The target is an RRM domain-containing protein from Burkholderiaceae, and the sequence here may be just one domain of it. The binder is a nanobody.

Target sequence: MKVLVRGLRPGVDAATLRKALKPYAEVRAVELVREGDPNRPWAWVDIAAGALAVWKLVHRLDGRYIAGCHLRWYVPAYRGRTTAPAAA

Starting nanobody: QVQLVESGGGLVQPGGSLRLSCVDSRSISGGYVTNWYRQAPGKERELVAALLTARSTLYADSVKGRFTISRDNAKNTVYLQMRDLKPEDTAVYYCNLFDVYRFTLSPWGQGTQVTVSS

Computed backbone of the complex, before any changes:
């Protein structure tokens, strides 16, 4: 499942972010994005988990410091939900 | 803030095609994610496609190979080209825009109805 992570400092690369996330989730891929403002990068993270697990993860991690960055999380697949999705 | 306007829906036979449009009055140079969702009666709204970056897209498994998301920057319009339409594609389709820097999602519009029926 693809999730967006914002709040990366310019010096943080994909490998560093992947390593910092490894204790929390199985990460298939990280794509850094520097379009728009290159001093304010974000990343797409592909997490090998179902919707409920991702929802729980994002709600736990949103606003926390990871890899020395204050990270915010957005999940397009949430369909605008404010409640946990059903277990797979 | 700005509400996006969906259009291009209609009644079509199975196997047919439609192109949905989502007009945004803003010029977008980066820092946005554009999404298409759909909602069938009695079902939850689901992600259909997303324009993740200028060159990167995401599709739901149920529409891969049949639907294509694209952007025309000159018209400030995002399209969802739908081909090989099936009855299960019947839904109201919505677009929205996520501002990565402000961390805000655009309000939901009225949507555009797509009906696939023989």
């Amino acid at each position: 499942m693809k999730v967006l992570v914002r709040g990366l400092r310019p010096g943080v690369d994909a490998a560093t972010l992947r390593k910092a996330l490894k204790p929390y989730a199985e990460v298939r891929a990280v794509e850094l994005v520097r379009e728009g403002d290159p001093n304010r990068p974000w990343a797409w993270v592909d997490i090998a988990a179902g919707a409920l697990a991702v929802w729980k993860l994002v709600h736990r991690l949103d606003g926390r410091y990871i890899a020395g960055c204050h990270l915010r999380w957005y999940v397009p697949a949430y369909r605008g939900r404010t409640t946990a999705p059903a277990a797979a | 803030q700005v509400q996006l306007v969906e259009s291009g829906g209609g009644l079509v036979q199975p196997g047919g095609s439609l192109r949905l449009s989502c007009v945004d009055s803003r010029s977008i140079s980066g820092g946005y994610v554009t999404n298409w969702y759909r909602q069938a009666p009695g079902k939850e709204r689901e992600l259909v496609a997303a324009l993740l970056t200028a060159r990167s897209t995401l599709y739901a498994d149920s529409v891969k190979g049949r639907f294509t998301i694209s952007r025309d920057n000159a018209k400030n319009t995002v399209y969802l080209q739908m081909r090989d339409l099936k009855p299960e594609d019947t839904a109201v389709y919505y677009c929205n825009l996520f501002d990565v820097y402000r961390f805000t999602l655009s309000p939901w519009g009225q949507g555009t109805q797509v009906t696939v029926s023989s």

The site spans a set of strands bearing K2, L4, R6, E31, V33, W42, W44, R72, W73 and Y74. Around them lie loop residues E35 to D37, R40, R79 and R81, and helical P76 and A77. Names like these always mean target residues, while nanobody residues go by position, numbered sequentially along the chain.

Every structure and outcome here is computed by a prediction model, with no laboratory measurement behind it. Each design adds mutations to the incumbent, the best design so far, and is compared with it.

## Design 1: positions 33 and 53

What do V to I at position 33 (CDR1) and T to W at position 53 (CDR2) do? The valine rests on W44, the threonine on the target's V33.

Prediction: Binding is reduced. The isoleucine keeps W44, and the tryptophan reaches E31, E35 and W42, but CDR2 loses its backbone hydrogen bonds to W44 and E35. The added bulk may displace the loop.

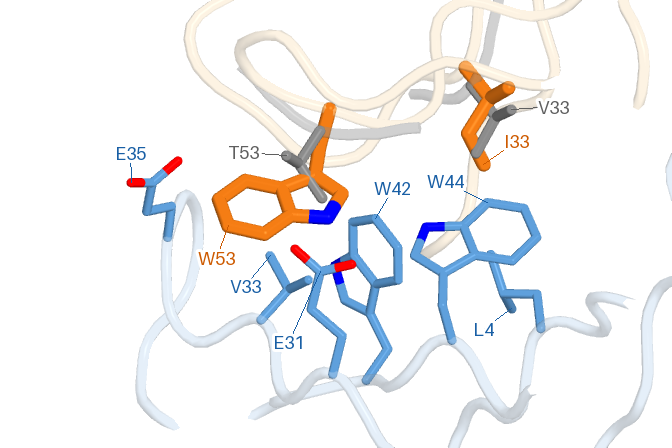
T to W at position 53 and V to I at position 33 near E31, V33 and W44, with old side chains gray, new ones orange and target residues blue. Dashes in these pictures mark polar contacts in a single prediction; the text follows the consensus of the predictions, so the two can differ.

## Design 2: positions 31 and 100

What about G to D at position 31 (CDR1) with V to T at position 100 (CDR3)? The glycine grazes W42, while the valine nestles against L4, R6 and W42.

Prediction: Binding is sharply reduced. The threonine hydrogen-bonds to R6 through its backbone but packs only on W42, and the aspartate sits beside acidic E35 and D37. Lost hydrophobic contact or charge repulsion could be responsible.

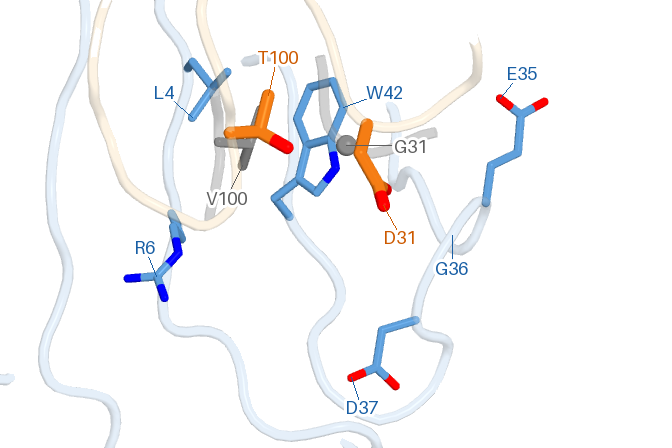
V to T at position 100 and G to D at position 31, with L4, R6, D37 and W42.

## Design 3: positions 52 and 101

How do L to K at position 52 (CDR2) and Y to S at position 101 (CDR3) fare? The leucine packs on W44 and hydrogen-bonds to it through its backbone. The tyrosine lies against D37, R40 and W42, bonds to the E35 and D37 backbone, and uses its own backbone to bind R6.

Prediction: Binding is essentially unchanged, so the incumbent stays. The serine retains only the R6 bond. The lysine preserves the W44 contacts and adds a salt bridge to E31, which may offset the missing ring.

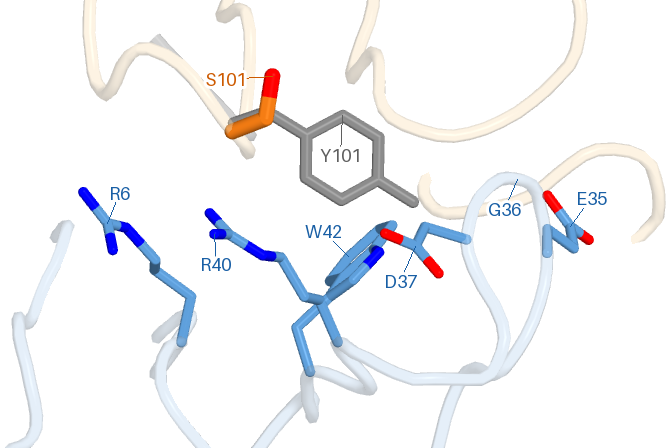
Y to S at position 101, with R6, D37, R40 and W42.

## Design 4: positions 30 and 101

What follows from G to P at position 30 (CDR1) and Y to R at position 101? The glycine skims G36, and the tyrosine fills the space by D37, R40 and W42.

Prediction: Binding holds about level, and neither mutation is kept. The arginine keeps the R6 bond but puts positive charge near R40. The proline's packing on E35 and new CDR2 hydrogen bonds to E31 may compensate.

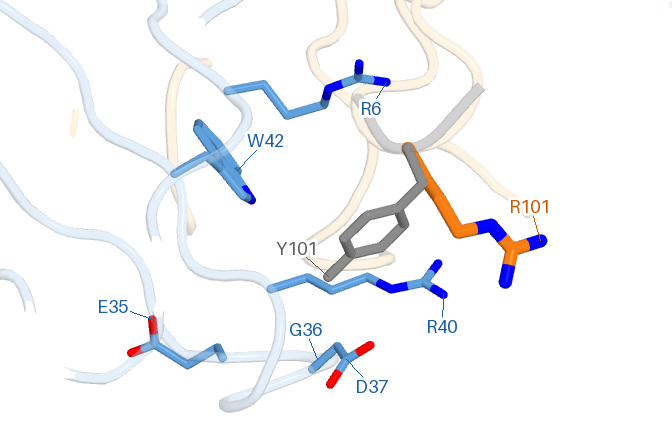
Y to R at position 101, with R6, D37 and R40.

## Design 5: positions 52 and 98

What happens with L to A at position 52 and F to N at position 98 (CDR3)? The leucine covers W44, and the phenylalanine covers L4 and Y74.

Prediction: The pair greatly reduces binding. The alanine trades W44 for W42, and the asparagine hardly reaches L4 or Y74. Both mutations probably leave hydrophobic surface poorly covered.

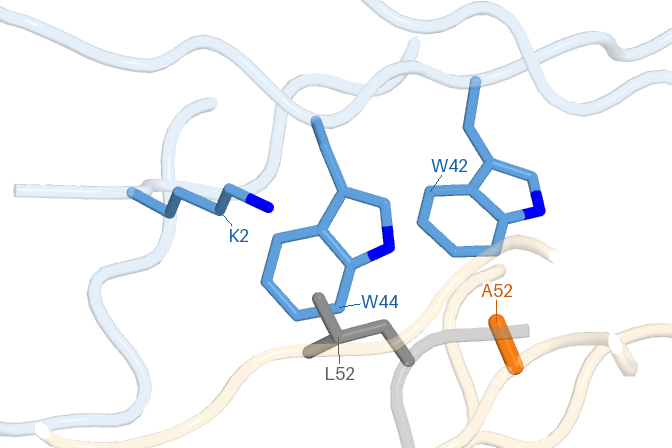
L to A at position 52, with W42 and W44.

## Design 6: positions 56 and 101

How does the model treat S to N at position 56 (CDR2) with Y to F at position 101? The serine brushes E31, and the tyrosine bonds to the E35 and D37 backbone.

Prediction: Binding is reduced. The asparagine hydrogen-bonds to E31, while the phenylalanine keeps the packing but, lacking a hydroxyl, drops those loop bonds. Design 3 lost them without a net cost, so they are an incomplete explanation.

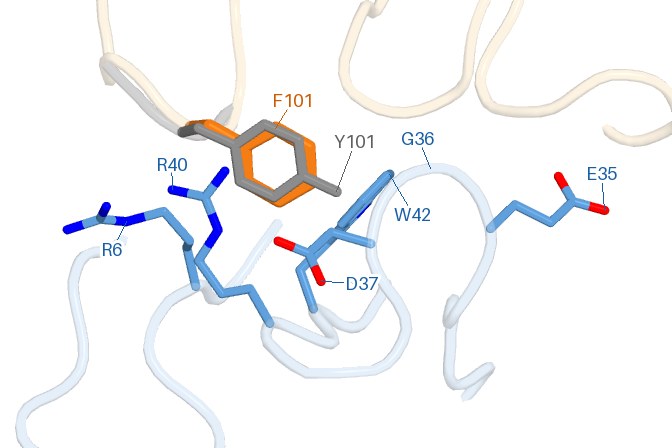
Y to F at position 101, with E35, D37, R40 and W42.

## Design 7: positions 31 and 103

What comes of G to L at position 31 and F to Y at position 103 (CDR3)? The glycine hardly meets W42, while the phenylalanine lies against R6, R72, W73 and Y74.

Prediction: There is a large reduction in binding. The tyrosine keeps those neighbors and bonds to the W73 backbone, and the leucine meets E35. Contacts with V33, E35 and P76 vanish elsewhere, so the pose may shift, perhaps because position 31 needs glycine's flexibility.

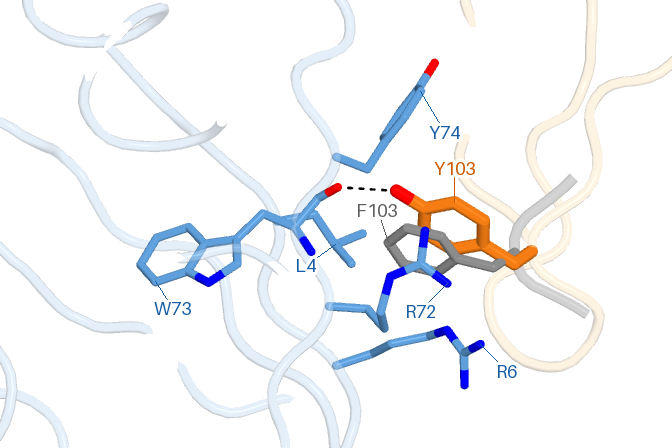
F to Y at position 103, with R6, R72, W73 and Y74.

## Design 8: positions 53 and 101

What about T to D at position 53 and Y to P at position 101? The threonine touches V33, and the tyrosine touches D37, R40 and W42.

Prediction: Binding is heavily reduced. The proline holds only the R6 bond, and the aspartate stays on V33 but approaches E35. Like charges and a stiffened CDR3 are both plausible causes.

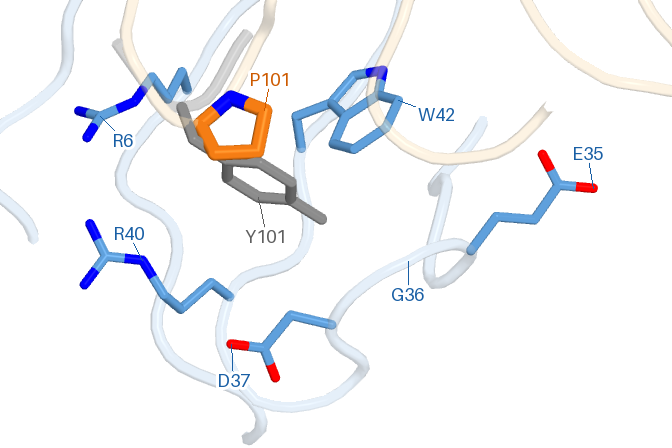
Y to P at position 101, with R6, D37, R40 and W42.

## Design 9: positions 52 and 53

How do L to Y at position 52 and T to N at position 53 work together? The original residues sit on W44 and V33, respectively.

Prediction: Together they reduce binding. Both hydrogen-bond to E31, and the tyrosine also reaches K2 and W42. However, the backbone bond to W44 and position 35's bond to Y74 disappear, suggesting a poorer fit.

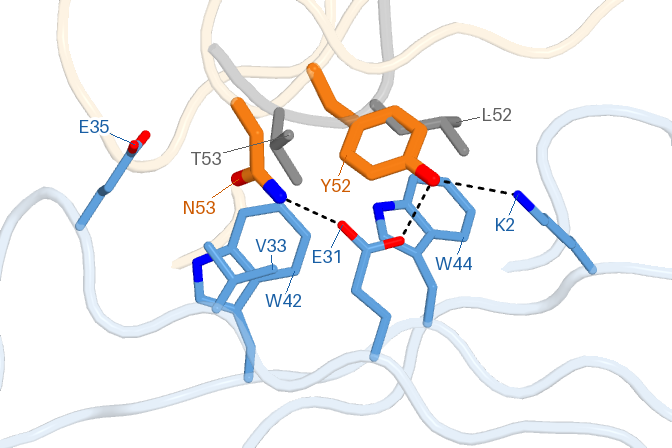
L to Y at position 52 and T to N at position 53, with K2, E31, V33 and W44.

## Design 10: positions 29 and 52

What do S to H at position 29 (CDR1) and L to I at position 52 change? The serine has no lasting target contact, and the leucine holds W44.

Prediction: Binding is reduced. The histidine also stays clear of the target. The isoleucine packs on W42 and W44 without the backbone bond, so branching near the main chain may suit this spot poorly.

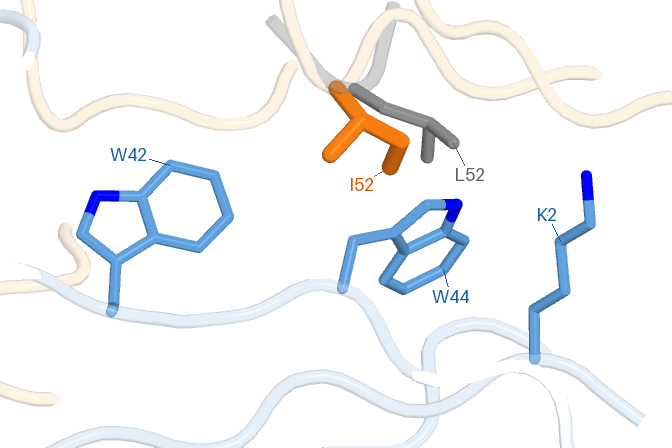
L to I at position 52, with W42 and W44.

## Design 11: positions 35 and 56

What happens with N to S at position 35 (CDR1) and S to D at position 56? The asparagine hydrogen-bonds to Y74, and the serine lightly touches E31.

Prediction: Binding is improved, and this design becomes the incumbent. Position 35 lets go of Y74, but the aspartate forms a salt bridge with K2, which position 52 now touches too. That charge pair plausibly outweighs the aspartate's closeness to E31.

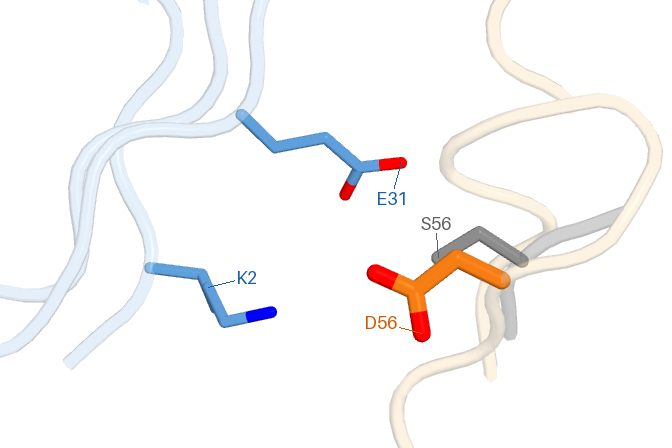
S to D at position 56, with K2 and E31.

## Design 12: positions 30 and 96

What about G to Q at position 30 and N to D at position 96 (CDR3)? The glycine skims G36, and the asparagine hydrogen-bonds to R79.

Prediction: The pair improves binding, and both mutations join the incumbent. The glutamine packs on G36, while the aspartate makes a salt bridge with R79. Matching that positive charge is a likely benefit, though neither mutation is tested alone.

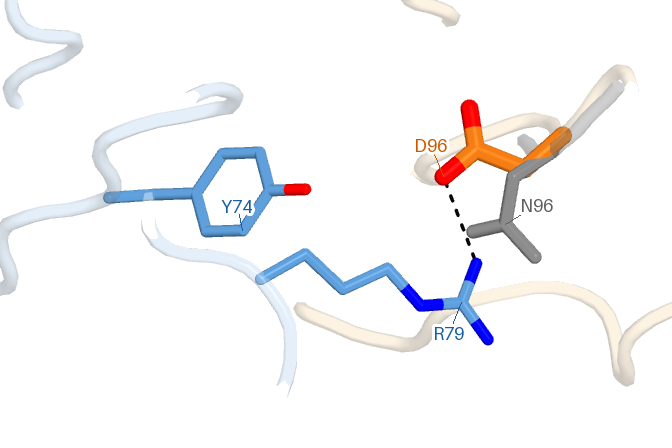
N to D at position 96, with Y74 and R79.

## Design 13: positions 52 and 98

How do L to V at position 52 and F to Y at position 98 fare? The leucine now touches K2 and W44, and the phenylalanine L4 and Y74.

Prediction: Binding is steeply reduced. The valine loses K2 and the W44 backbone bond. The tyrosine keeps its packing and bonds to R6, but position 101's bond to R6 goes, hinting that the hydroxyl disturbs CDR3.

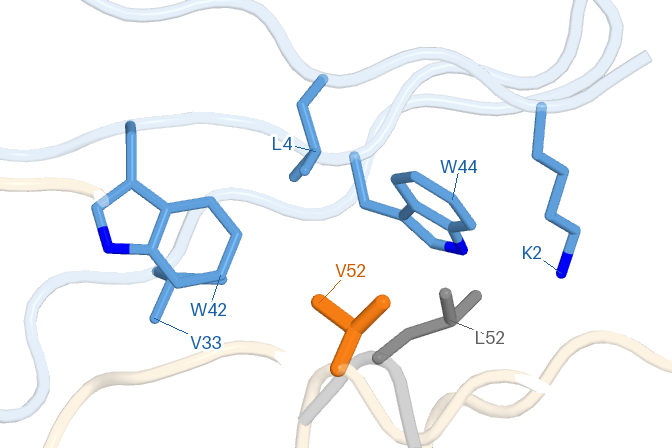
L to V at position 52, with K2, W42 and W44.

## Design 14: positions 35 and 103

What follows from S to L at position 35 and F to W at position 103? The serine grazes P76, and the phenylalanine contacts R6, R72 and Y74.

Prediction: Binding ends up reduced. The leucine packs on P76, and the tryptophan extends to L4, V5 and W73. Yet position 52 loses K2 and its W44 bond, as though the larger residues tilt the nanobody.

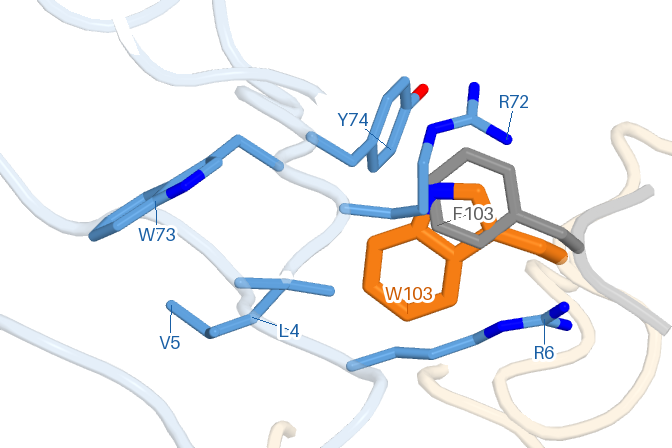
F to W at position 103, with L4, R6, R72 and Y74.

## Design 15: positions 103 and 107

What comes of F to E at position 103 and P to D at position 107 (CDR3)? The phenylalanine sits among R6, R72 and Y74, while the proline just reaches R79.

Prediction: These mutations reduce binding. The glutamate forms salt bridges with R6 and R72 but leaves Y74, and the aspartate finds no stable partner. Charge pairing may be a poor substitute for the ring here.

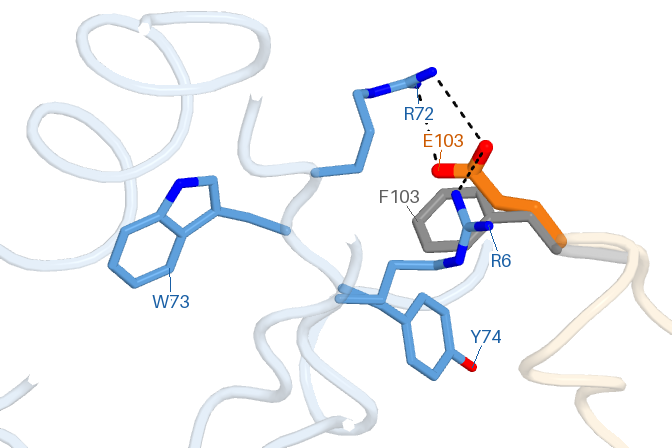
F to E at position 103, with R6, R72 and Y74.

## Design 16: positions 101 and 107

How about Y to W at position 101 with P to Q at position 107? The tyrosine engages E35, D37, R40 and W42, and the proline brushes R79.

Prediction: Binding is reduced. The tryptophan bonds to the R40 backbone but gives up W42 and the bonds to E35 and D37. The glutamine adds little contact, and losing the proline could also matter.

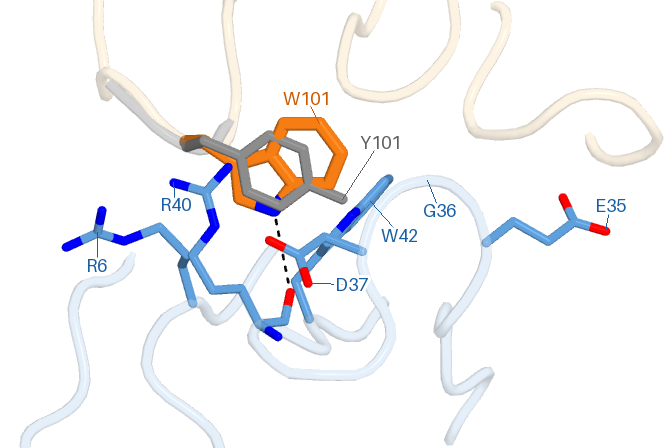
Y to W at position 101, with G36, D37, R40 and W42.

## Design 17: positions 33 and 98

What do V to D at position 33 and F to Y at position 98 do? The valine lies on W42 and W44, the phenylalanine on L4 and Y74.

Prediction: Binding is drastically reduced. The model cannot place this nanobody reliably, so its contacts are unknown. Burying a charge against tryptophans is probably costly, though the tyrosine also appears in design 13's large drop.

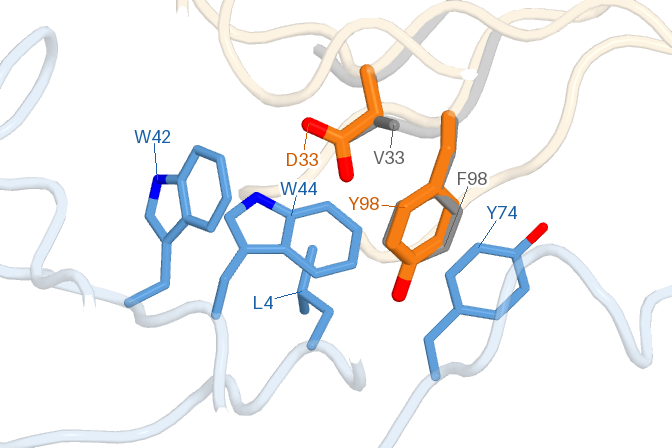
V to D at position 33 and F to Y at position 98, laid onto the incumbent's pose with L4, W42, W44 and Y74.

## Design 18: positions 52 and 105

What happens with L to S at position 52 and L to Y at position 105 (CDR3)? The first leucine contacts K2 and W44, the second Y74 and R79.

Prediction: The result is reduced binding. The tyrosine keeps the same partners, but the serine touches only W42, and position 56 loses its K2 salt bridge. A small polar residue probably supports CDR2 less well.

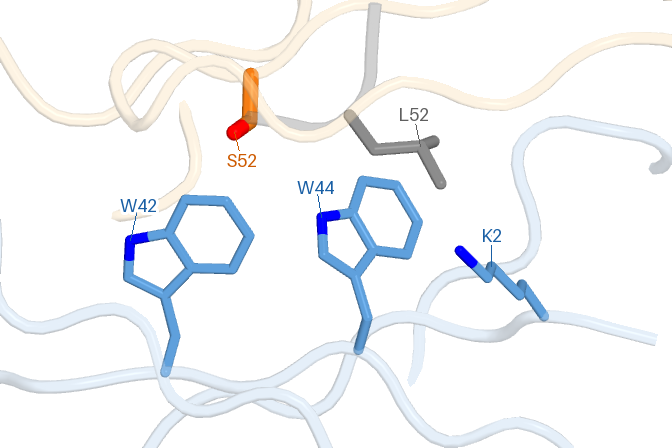
L to S at position 52, with K2, W42 and W44.

## Design 19: positions 52 and 100

How do L to F at position 52 and V to P at position 100 fare? The leucine meets K2 and W44, and the valine L4, R6 and W42.

Prediction: Binding is strongly reduced. The phenylalanine adds P76 but forfeits the W44 backbone bond, and the proline loses R6. Both loops may be pushed out of shape.

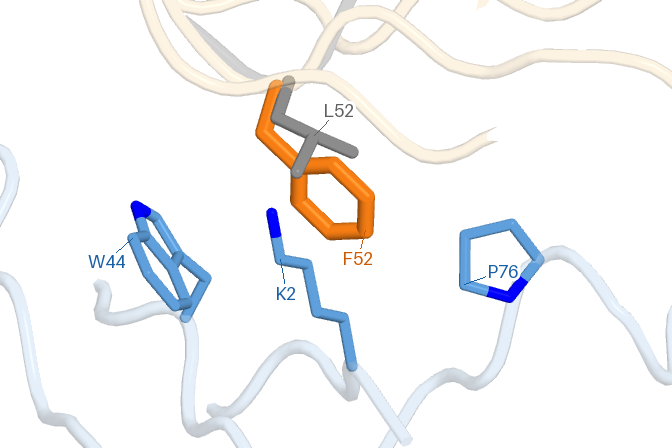
L to F at position 52, with K2, W44 and P76.

## What the predictions favor

The best design overall is design 12, which has a confidently modelled interface. It carries G to Q at position 30, N to S at position 35, S to D at position 56 and N to D at position 96.

Final nanobody: QVQLVESGGGLVQPGGSLRLSCVDSRSISQGYVTSWYRQAPGKERELVAALLTARDTLYADSVKGRFTISRDNAKNTVYLQMRDLKPEDTAVYYCDLFDVYRFTLSPWGQGTQVTVSS

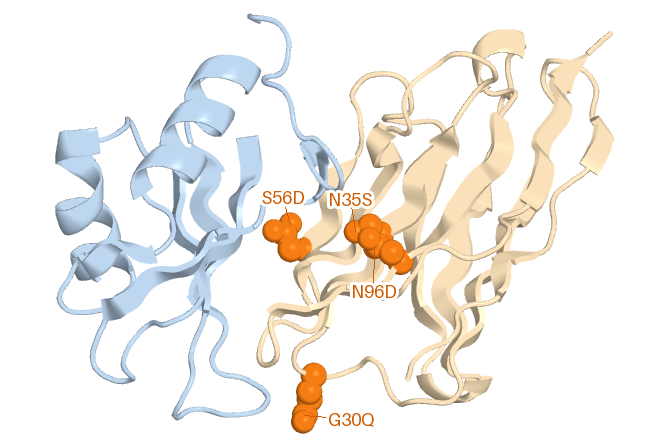
The final complex, with the target pale blue, the nanobody pale orange and side chains that differ from the start as orange spheres.

Mutations always come in pairs here, so preferences at single positions are inferences. The predictions favor a closely fitted hydrophobic center: valine at position 33 on W42 and W44, phenylalanine at 98 on L4 and Y74, valine at 100 on L4, R6 and W42, and phenylalanine at 103 among R6, R72 and Y74. Position 52 suits leucine. Lysine, the only substitute there to preserve the W44 backbone bond, is also the only one seen without a drop in predicted binding.

Around that center, the predictions favor acidic residues facing basic ones: aspartate at position 56 for K2 and at 96 for R79, alongside the framework glutamate at 44 for R81. Framework positions 37 and 47 cover P76. Tyrosine fits position 101, although designs with serine or arginine there hold level.

The model's results argue against extra bulk or polarity in the center, replacing the glycine at position 31, proline at 100 or 101, and acidic residues facing E35 and D37. New side-chain contacts seem worth little when they cost CDR2 its backbone bond to W44.